The starting design was a 118-residue nanobody set against an HPr domain-containing protein from Collinsella. Numbering is sequential along each chain, not by an antibody scheme.

Target sequence: MLAACRAMGRGRAVELRRCRVVITFSHTITTPQGLHARPVVVICRAVLDHLSSVSVQLGERGASGSDMVGLMGLDGRGGDTLTFTIDGPDEHEVATEIRAICTQML

Starting nanobody: QVQLVQSGGGLVQAGGSLRLSCAASVRLFSNYVVGWYRQAPGKQRELVADISSNGNTHYADSGKGRFTISRDNAKNTVYLQMNRLKPEDTAVYYCHAFRVGSSIESAWGQGTQVTVSS

Folding the sequences together gives this model.
């Protein structure tokens, strides 16, 4: 769902002619292998092939979706919840891809 | 590369229905995630619905409750049934297909115009 426009400046809701919100969704890891190298490579490739920025959060740890070393460093394990924040001109396409990766590999 | 051919668009009165089709010529299209997107003049392209290889569906709020995505794997075709259409649904609709782990093997259909008149 595209969320509501954030008010800015003195005009609030009229700050920009287009209100953009980022896409955020979460996925709880169900695999015993967790966020290991294979899904990390697939996520990273998906992000690098698109124009949108992706950040991945696990608790207080975060990494860019284009940063393979950073994603490995999150150390996601079964039962952990990853939160993806996606912002850009093709954010809907990227979100669909990442959601599919999560469903099929995590 | 996957080739997607769309059909089923056109002009319809508000409250009416249309069924969009997205057919592929590749073997094992059932392994593809397929989404329908739309783009109205002056707006960003937005997701309408998608369907995973295992049949799970996801719907954007704009069409939730009115639109249904489905797939017929025997015919290598994905459908978007759009009911109770509104003028706000007027847009060019595109299907998009990809396989997880092979995003460079993705493709877009050619687009089909849907026009909803009041």
């Amino acid at each position: 769902m595209l969320a509501a426009c954030r008010a800015m400046g003195r005009g609030r809701a009229v700050e920009l002619r287009r209100c953009r919100v980022v896409i955020t969704f979460s996925h709880t890891i169900t695999t015993p292998q967790g966020l290991h190298a294979r899904p990390v490579v697939v996520i990273c490739r998906a992000v690098l092939d698109h124009l949108s920025s992706v950040s991945v959060q696990l608790g207080e740890r975060g990494a860019s979706g284009s940063d393979m070393v950073g994603l490995m460093g999150l150390d996601g394990r079964g039962g952990d919840t990853l939160t993806f924040t996606i912002d850009g001109p093709d954010e809907h396409e990227v979100a669909t891809e990442i959601r599919a990766i999560c469903t099929q590999m995590l | 590369q996957v080739q997607l051919v769309q059909s089923g668009g056109g002009l319809v009165q508000a409250g009416g229905s249309l069924r969009l089709s997205c057919a592929a010529s590749v073997r094992l299209f059932s392994n593809y995630v397929v989404g329908w997107y739309r783009q109205a003049p002056g707006k960003q392209r937005e997701l309408v619905a998608d369907i995973s290889s295992n049949g799970n569906t996801h719907y954007a709020d704009s069409g939730k409750g009115r639109f249904t995505i489905s797939r017929d794997n025997a015919k290598n075709t994905v459908y978007l049934q759009m009911n109770r259409l509104k003028p706000e649904d007027t847009a060019v609709y595109y299907c998009h297909a990809f396989r997880v782990g092979s995003s460079i093997e993705s493709a877009w259909g050619q687009g089909t115009q849907v026009t909803v008149s009041s």

Every structure and every effect on binding described here came from a predictive model, not from measurement.

The nanobody lay along a target helix running from about Glu91 to Met105. At one end, its framework residues Tyr37, Leu47 and Trp108 gathered around target His92 and Glu93, while its Arg45 formed a salt bridge with Glu93 and its Gln44 hydrogen-bonded to target Arg20. From CDR2, Asp50 and His58 met target Arg99. In CDR3, Phe98 covered target Thr96, Glu97 and Ala100, Val100 lay against target Ala100, Ile101 and Gln104, and Ser103 hydrogen-bonded to target Asp49 on a neighbouring helix. All mutations below were made in the nanobody.

## Trial 1: position 50

The mutation p.Asp50Leu was predicted to be very harmful. In CDR2, the aspartate had touched target Thr96 and formed a salt bridge with target Arg99; with leucine, the model could not place the binder reliably. Leucine is similar in size but nonpolar, so this site probably needed a polar partner.

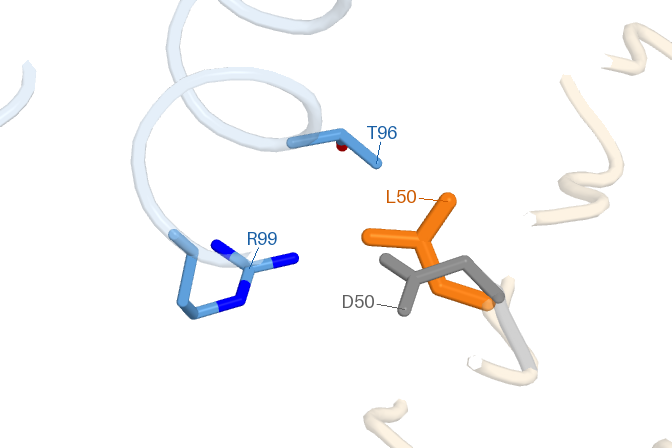
The p.Asp50Leu variant laid onto the earlier pose near target Thr96 and Arg99, with the old side chain gray, the new one orange and target residues blue. Each close-up shows one of several predicted models, with close polar atoms joined by dashes; some don't hold up in repeat predictions, and the text doesn't count them.

## Trial 2: position 106

Predicted affinity was higher with p.Ser106Arg. This CDR3 serine had made no lasting contact, whereas arginine formed salt bridges with target Asp49 and Glu97, one on each helix. The pose shifted: binder Ile104 gained target Ala46, Val100 left target Ala100 and Gln104, and Ser103 lost its hydrogen bond. Bridging two carboxylates apparently outweighed those losses, and the variant became the working design.

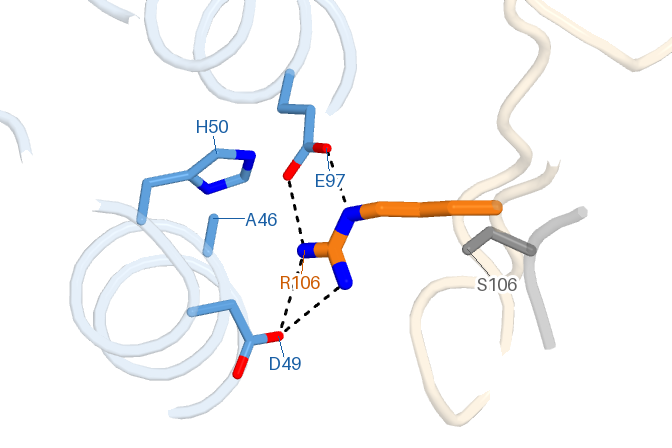
p.Ser106Arg beside target Ala46, Asp49, His50 and Glu97.

## Trial 3: positions 100 and 102

The pair p.Val100Asp/p.Ser102Asn lowered predicted affinity sharply. In CDR3, Val100 had rested against target Ile101 and Ser102 had lacked a regular partner; the variant had no dependable pose. A carboxylate beside a hydrophobic side chain was the likelier cause, although the mutations were not separated.

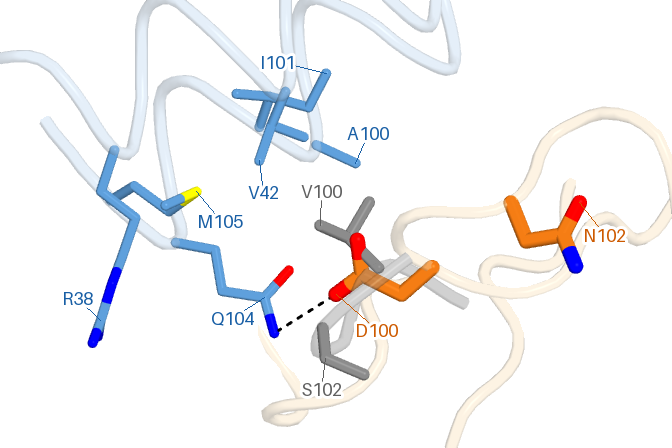
p.Val100Asp/p.Ser102Asn with target Arg38, Val42, Ala100, Ile101, Gln104 and Met105.

## Trial 4: position 98

Adding a hydroxyl through p.Phe98Tyr was predicted to be very harmful. The phenyl ring had covered target Thr96, Glu97 and Ala100, and with tyrosine the binder's placement became uncertain. The site may have offered the hydroxyl neither room nor a partner.

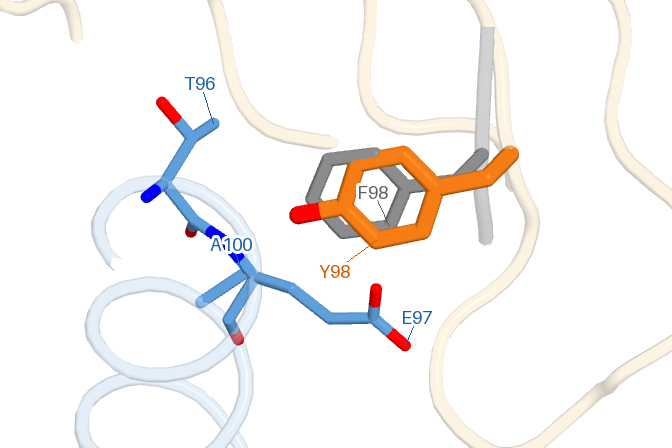
p.Phe98Tyr against target Thr96, Glu97 and Ala100.

## Trial 5: positions 104 and 106

With p.Ile104Leu/p.Arg106Asn, predicted affinity was lower. Binder Ile104 had touched target Val42 and Ala46, and Arg106 had bridged target Asp49 and Glu97. Neither replacement held a contact, though the shifted pose returned binder Val100 to target Ala100 and Gln104. Short, neutral asparagine could not form the salt bridges, but leucine's different branching may also have mattered.

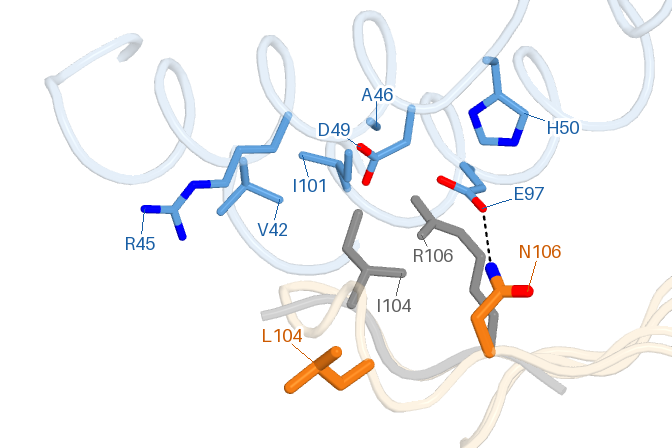
p.Ile104Leu/p.Arg106Asn near target Val42, Ala46, Asp49 and Glu97.

## Trial 6: positions 98 and 106

A large drop in predicted affinity followed p.Phe98Gln/p.Arg106Lys. The model found no trustworthy arrangement to replace the ring's contact with the helix and the arginine's salt bridges. Glutamine made a hydrophobic position polar, while lysine kept the charge but lacked arginine's broad guanidinium group. Either could have been responsible.

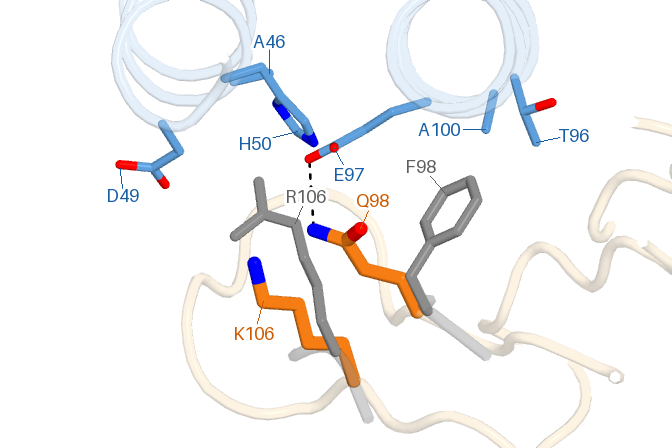
p.Phe98Gln/p.Arg106Lys near target Asp49, Thr96, Glu97 and Ala100.

## Trial 7: position 98

On its own, p.Phe98Arg was predicted to be very harmful. Although target Glu97 offered an opposite charge, the variant did not settle into a credible pose. Nonpolar cover over this part of the helix seemed more valuable than another possible ion pair.

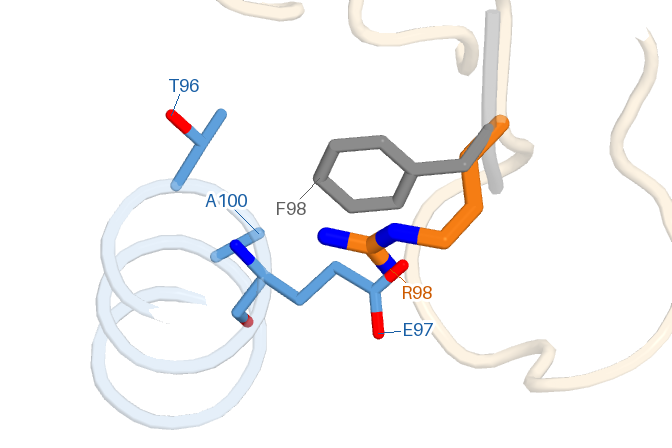
The p.Phe98Arg variant laid onto the earlier pose at target Thr96, Glu97 and Ala100.

## Trial 8: position 33

Predicted affinity was much lower with p.Val33Arg. The CDR1 valine had only grazed target Thr96 and Ala100. Arginine reached Thr96, and binder Ser103 gained target Arg45, but in the shifted pose binder Phe98 lost Thr96 and Ala100 and Leu47 lost target His92. The longer side chain probably crowded out better contacts.

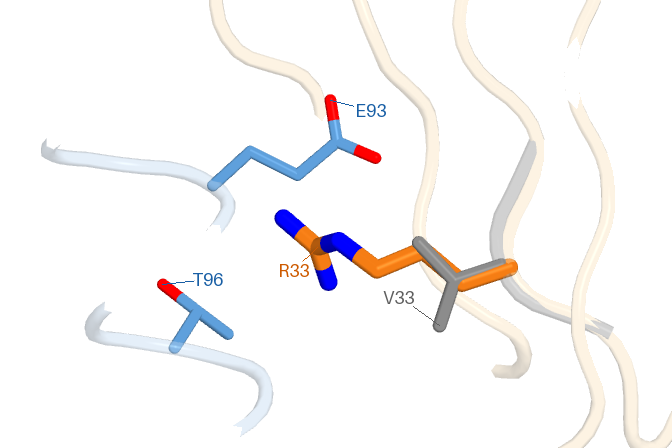
p.Val33Arg near target Glu93 and Thr96, with the old binder laid onto the new pose.

## Trial 9: position 100

The mutation p.Val100Ile was predicted to be very helpful. Valine had touched target Ile101; isoleucine kept that contact and added target Ala100. One extra carbon presumably filled the hydrophobic space better while preserving valine's branching near the backbone. The working design now carried Ile100 and Arg106.

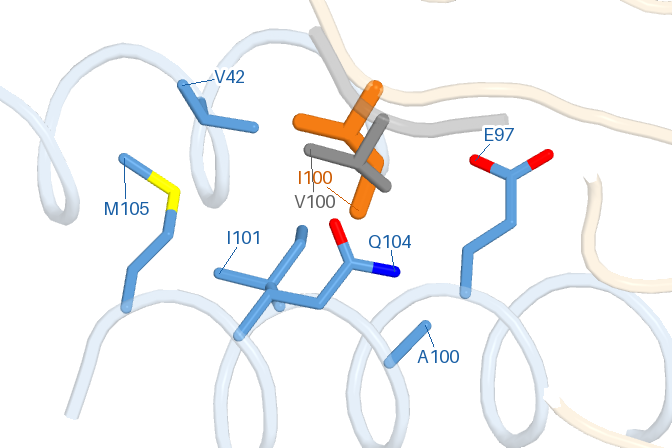
p.Val100Ile among target Val42, Ala100, Ile101, Gln104 and Met105.

## Trial 10: positions 102 and 106

For p.Ser102Glu/p.Arg106His, predicted affinity was far lower. Binder Ser102 had merely brushed target Arg38, while Arg106 had paired with target Asp49 and Glu97; the variant could not be positioned with confidence. Histidine, shorter and mostly uncharged, was probably a poor substitute between the acids, though the glutamate's share remained unknown.

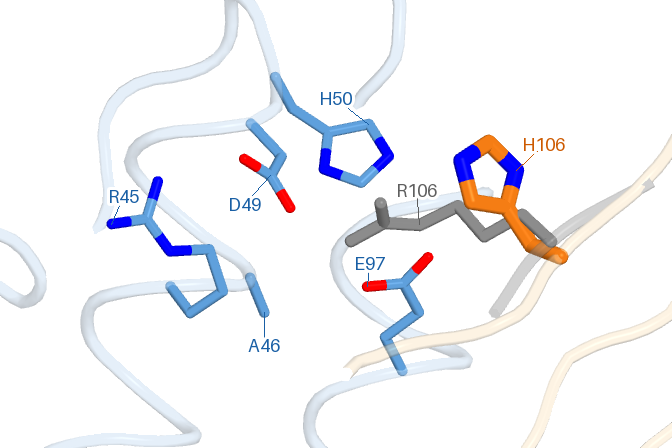
p.Arg106His near target Asp49, His50 and Glu97, with the variant laid onto the earlier pose.

## Trial 11: positions 58 and 98

Together, p.His58Tyr/p.Phe98Pro were predicted to be very harmful. Binder His58 had been in marginal contact with target Arg99, and Phe98 had spanned the middle of the helix. No reliable complex emerged. Proline has little reach and restricts the backbone, so it may have disturbed CDR3, but tyrosine could also have contributed.

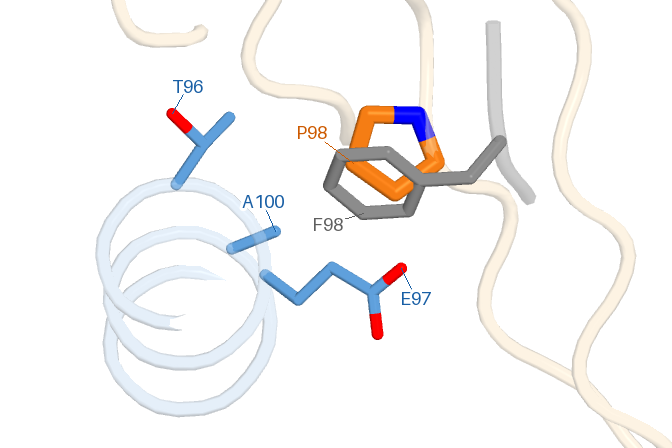
p.Phe98Pro opposite target Thr96, Glu97 and Ala100.

## Trial 12: position 98

Tried again with Ile100 present, p.Phe98Tyr gave much lower predicted affinity. Tyrosine kept target Glu97 but lost Thr96 and Ala100. Binder Ser53 and Ile100 gained target Gln104, and the Gly101 backbone bonded to target Arg45, yet contacts with target Val42, Pro89 and His92 disappeared. Accommodating the hydroxyl seemed to unsettle even distant parts of the interface.

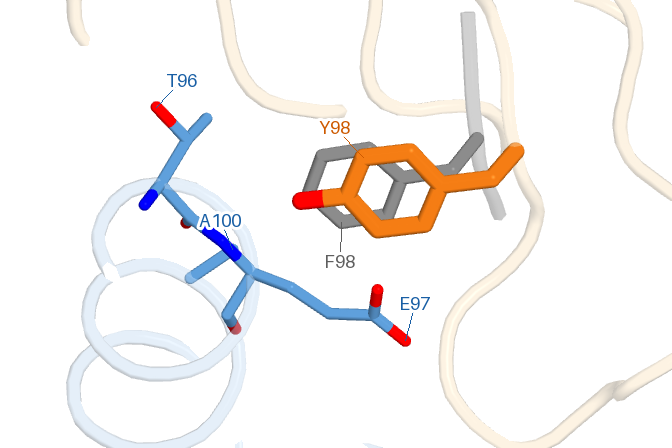
p.Phe98Tyr beside target Thr96, Glu97 and Ala100.

## Trial 13: positions 52 and 98

The combination p.Ser52Tyr/p.Phe98Leu was predicted to be helpful. In CDR2, Ser52 had made no consistent contact, whereas tyrosine lay against target Arg99 and Ala100. The smaller Leu98 kept target Thr96 and Glu97 but released Ala100. Binder Tyr37 gained a hydrogen bond to the target His92 backbone, Asp50 gained one to Thr96, and Glu46 reached His92; binder Ile100 lost target Ala100 and Ile104 lost target Val42. The two mutations may have complemented each other, though neither could be credited alone. Both entered the working design.

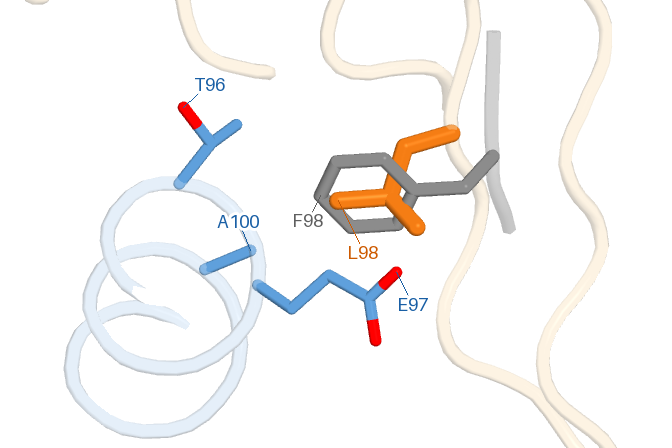
p.Phe98Leu against target Thr96, Glu97 and Ala100.

## Trial 14: positions 58 and 98

Predicted affinity fell steeply with p.His58Tyr/p.Leu98Arg. Tyrosine still touched target Arg99 but lacked the hydrogen bond that His58 had been making. Arg98 traded leucine's packing for a salt bridge with target Glu97. The pose moved, bringing CDR2 to target Thr103 and Gln104 while binder Tyr37 lost target His92 and Glu93. This agreed with trial 7, although here the cost may have been shared.

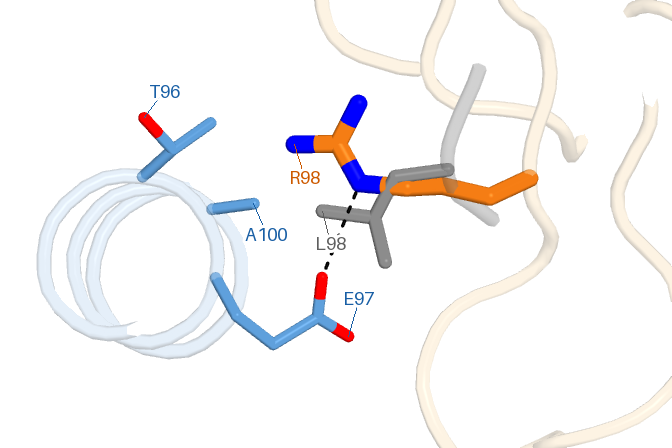
p.Leu98Arg near target Thr96, Glu97 and Ala100.

## Trial 15: position 52

The mutation p.Tyr52Arg was predicted to be harmful. A ring that had lain against target Arg99 and Ala100 gave way to a positive charge close to Arg99. Binder Tyr37 and Asp50 each lost a hydrogen bond, and Asn54 left target Thr103. Repulsion and lost packing were both plausible causes.

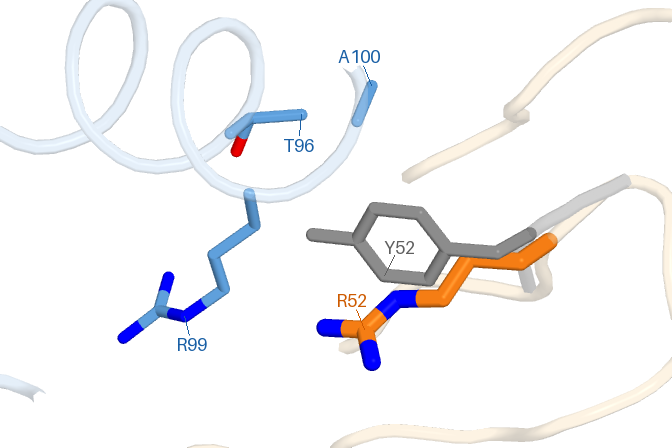
p.Tyr52Arg near target Thr96, Arg99 and Ala100.

## Trial 16: position 106

The reversion p.Arg106Ser made predicted affinity much lower. Serine formed no stable contact in place of the salt bridges to target Asp49 and Glu97. Binder Ile104 moved from target Arg45 and Ala46 to Glu97, and Tyr37 lost its bond to the target His92 backbone, though Ile100 regained target Ala100. The arginine appeared to anchor CDR3 across both helices.

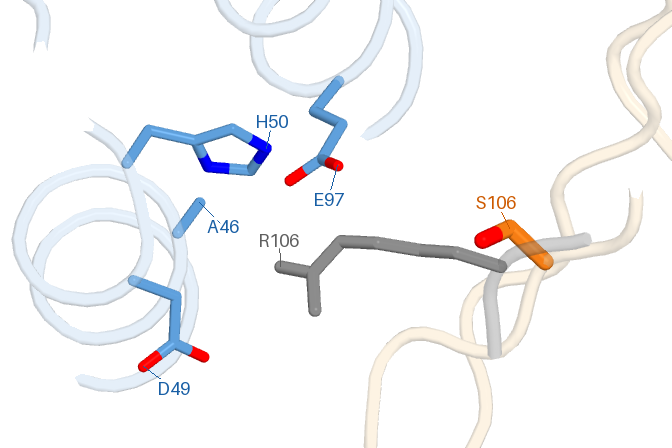
p.Arg106Ser with target Ala46, Asp49, His50 and Glu97.

## Trial 17: positions 58 and 100

The pair p.His58Met/p.Ile100Leu was predicted to be very harmful. Methionine stayed against target Arg99 without histidine's hydrogen bond. Leu100 kept target Ile101 and gained Val42 and Ala100, but lost isoleucine's packing and backbone hydrogen bond with target Gln104. CDR2 gained contacts with target Thr103 and Gln104, while binder Gln44 left the Gly88–Pro89 loop and binder Arg45 lost its salt bridge to Glu93. Gains at one end apparently came at the other's expense.

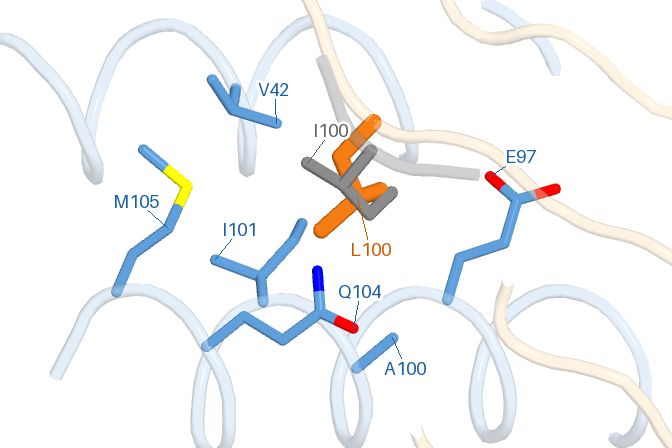
p.Ile100Leu among target Val42, Ala100, Ile101 and Gln104.

## Trial 18: position 33

With p.Val33Phe, predicted affinity was lower. The ring pressed on target Ala100, which valine had only skimmed, and binder Tyr52 lost that contact. Tyr52 and Asp50 gained polar interactions with target Arg99, but hydrogen bonds from binder Tyr37 to His92 and Asp50 to Thr96 were lost. As with arginine, extra bulk here seemed to displace its neighbours.

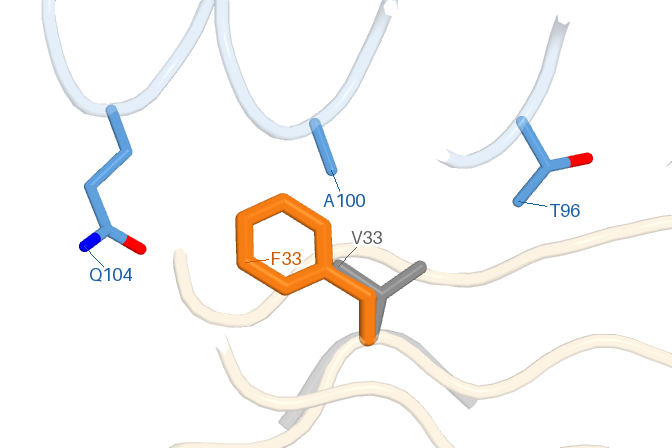
p.Val33Phe beside target Thr96, Ala100 and Gln104.

## Trial 19: position 100

Alone, p.Ile100Leu was predicted to be harmful. Leucine touched target Ala100 as well as Ile101 and Gln104, but the backbone hydrogen bond to Gln104 disappeared, as did binder Gln44's bonds to the target Gly88 and Pro89 backbone. Branching therefore seemed to matter as well as size. The loss was smaller than in trial 17, suggesting that Met58 had carried its own cost.

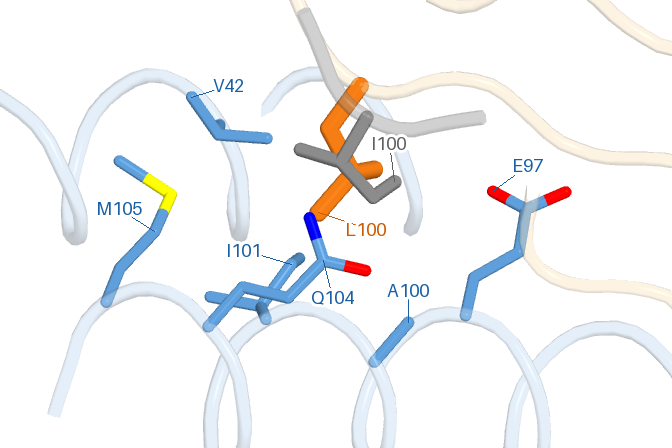
p.Ile100Leu near target Ala100, Ile101, Gln104 and Met105.

## The resulting design

The best design was that of trial 13, carrying p.Ser52Tyr/p.Phe98Leu/p.Val100Ile/p.Ser106Arg. Its interface was confidently modelled, and its predicted affinity was much higher than the starting design's.

Final nanobody: QVQLVQSGGGLVQAGGSLRLSCAASVRLFSNYVVGWYRQAPGKQRELVADIYSNGNTHYADSGKGRFTISRDNAKNTVYLQMNRLKPEDTAVYYCHALRIGSSIERAWGQGTQVTVSS

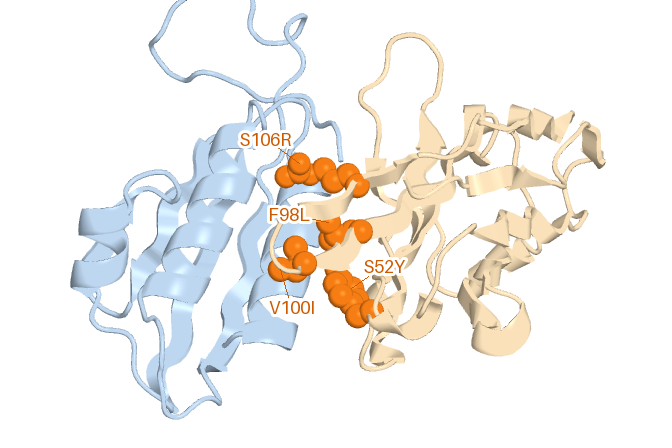
The whole final complex, with the target pale blue, the binder pale orange and side chains that differ from the start as orange spheres.

## What the predictions favored

The predictions favored arginine at binder position 106, bridging target Asp49 and Glu97, and isoleucine rather than valine or leucine at 100, against target Ile101 and Gln104. Position 98 suited a nonpolar side chain over target Thr96 and Glu97: phenylalanine, or leucine when paired with Tyr52 against target Arg99 and Ala100. Polar Asp50 and His58 served target Thr96 and Arg99, and binder Ile104 lay against the second helix.

The unmutated framework held the other end, with Tyr37, Glu46, Leu47, Arg45 and Trp108 around target His92 and Glu93, and Gln44 at the Gly88–Pro89 loop. New contacts often failed to compensate when this end loosened. The predictions argued against bulk at binder position 33, leucine at 50, positive charge at 52, tyrosine or arginine at 98, and giving up the arginine at 106.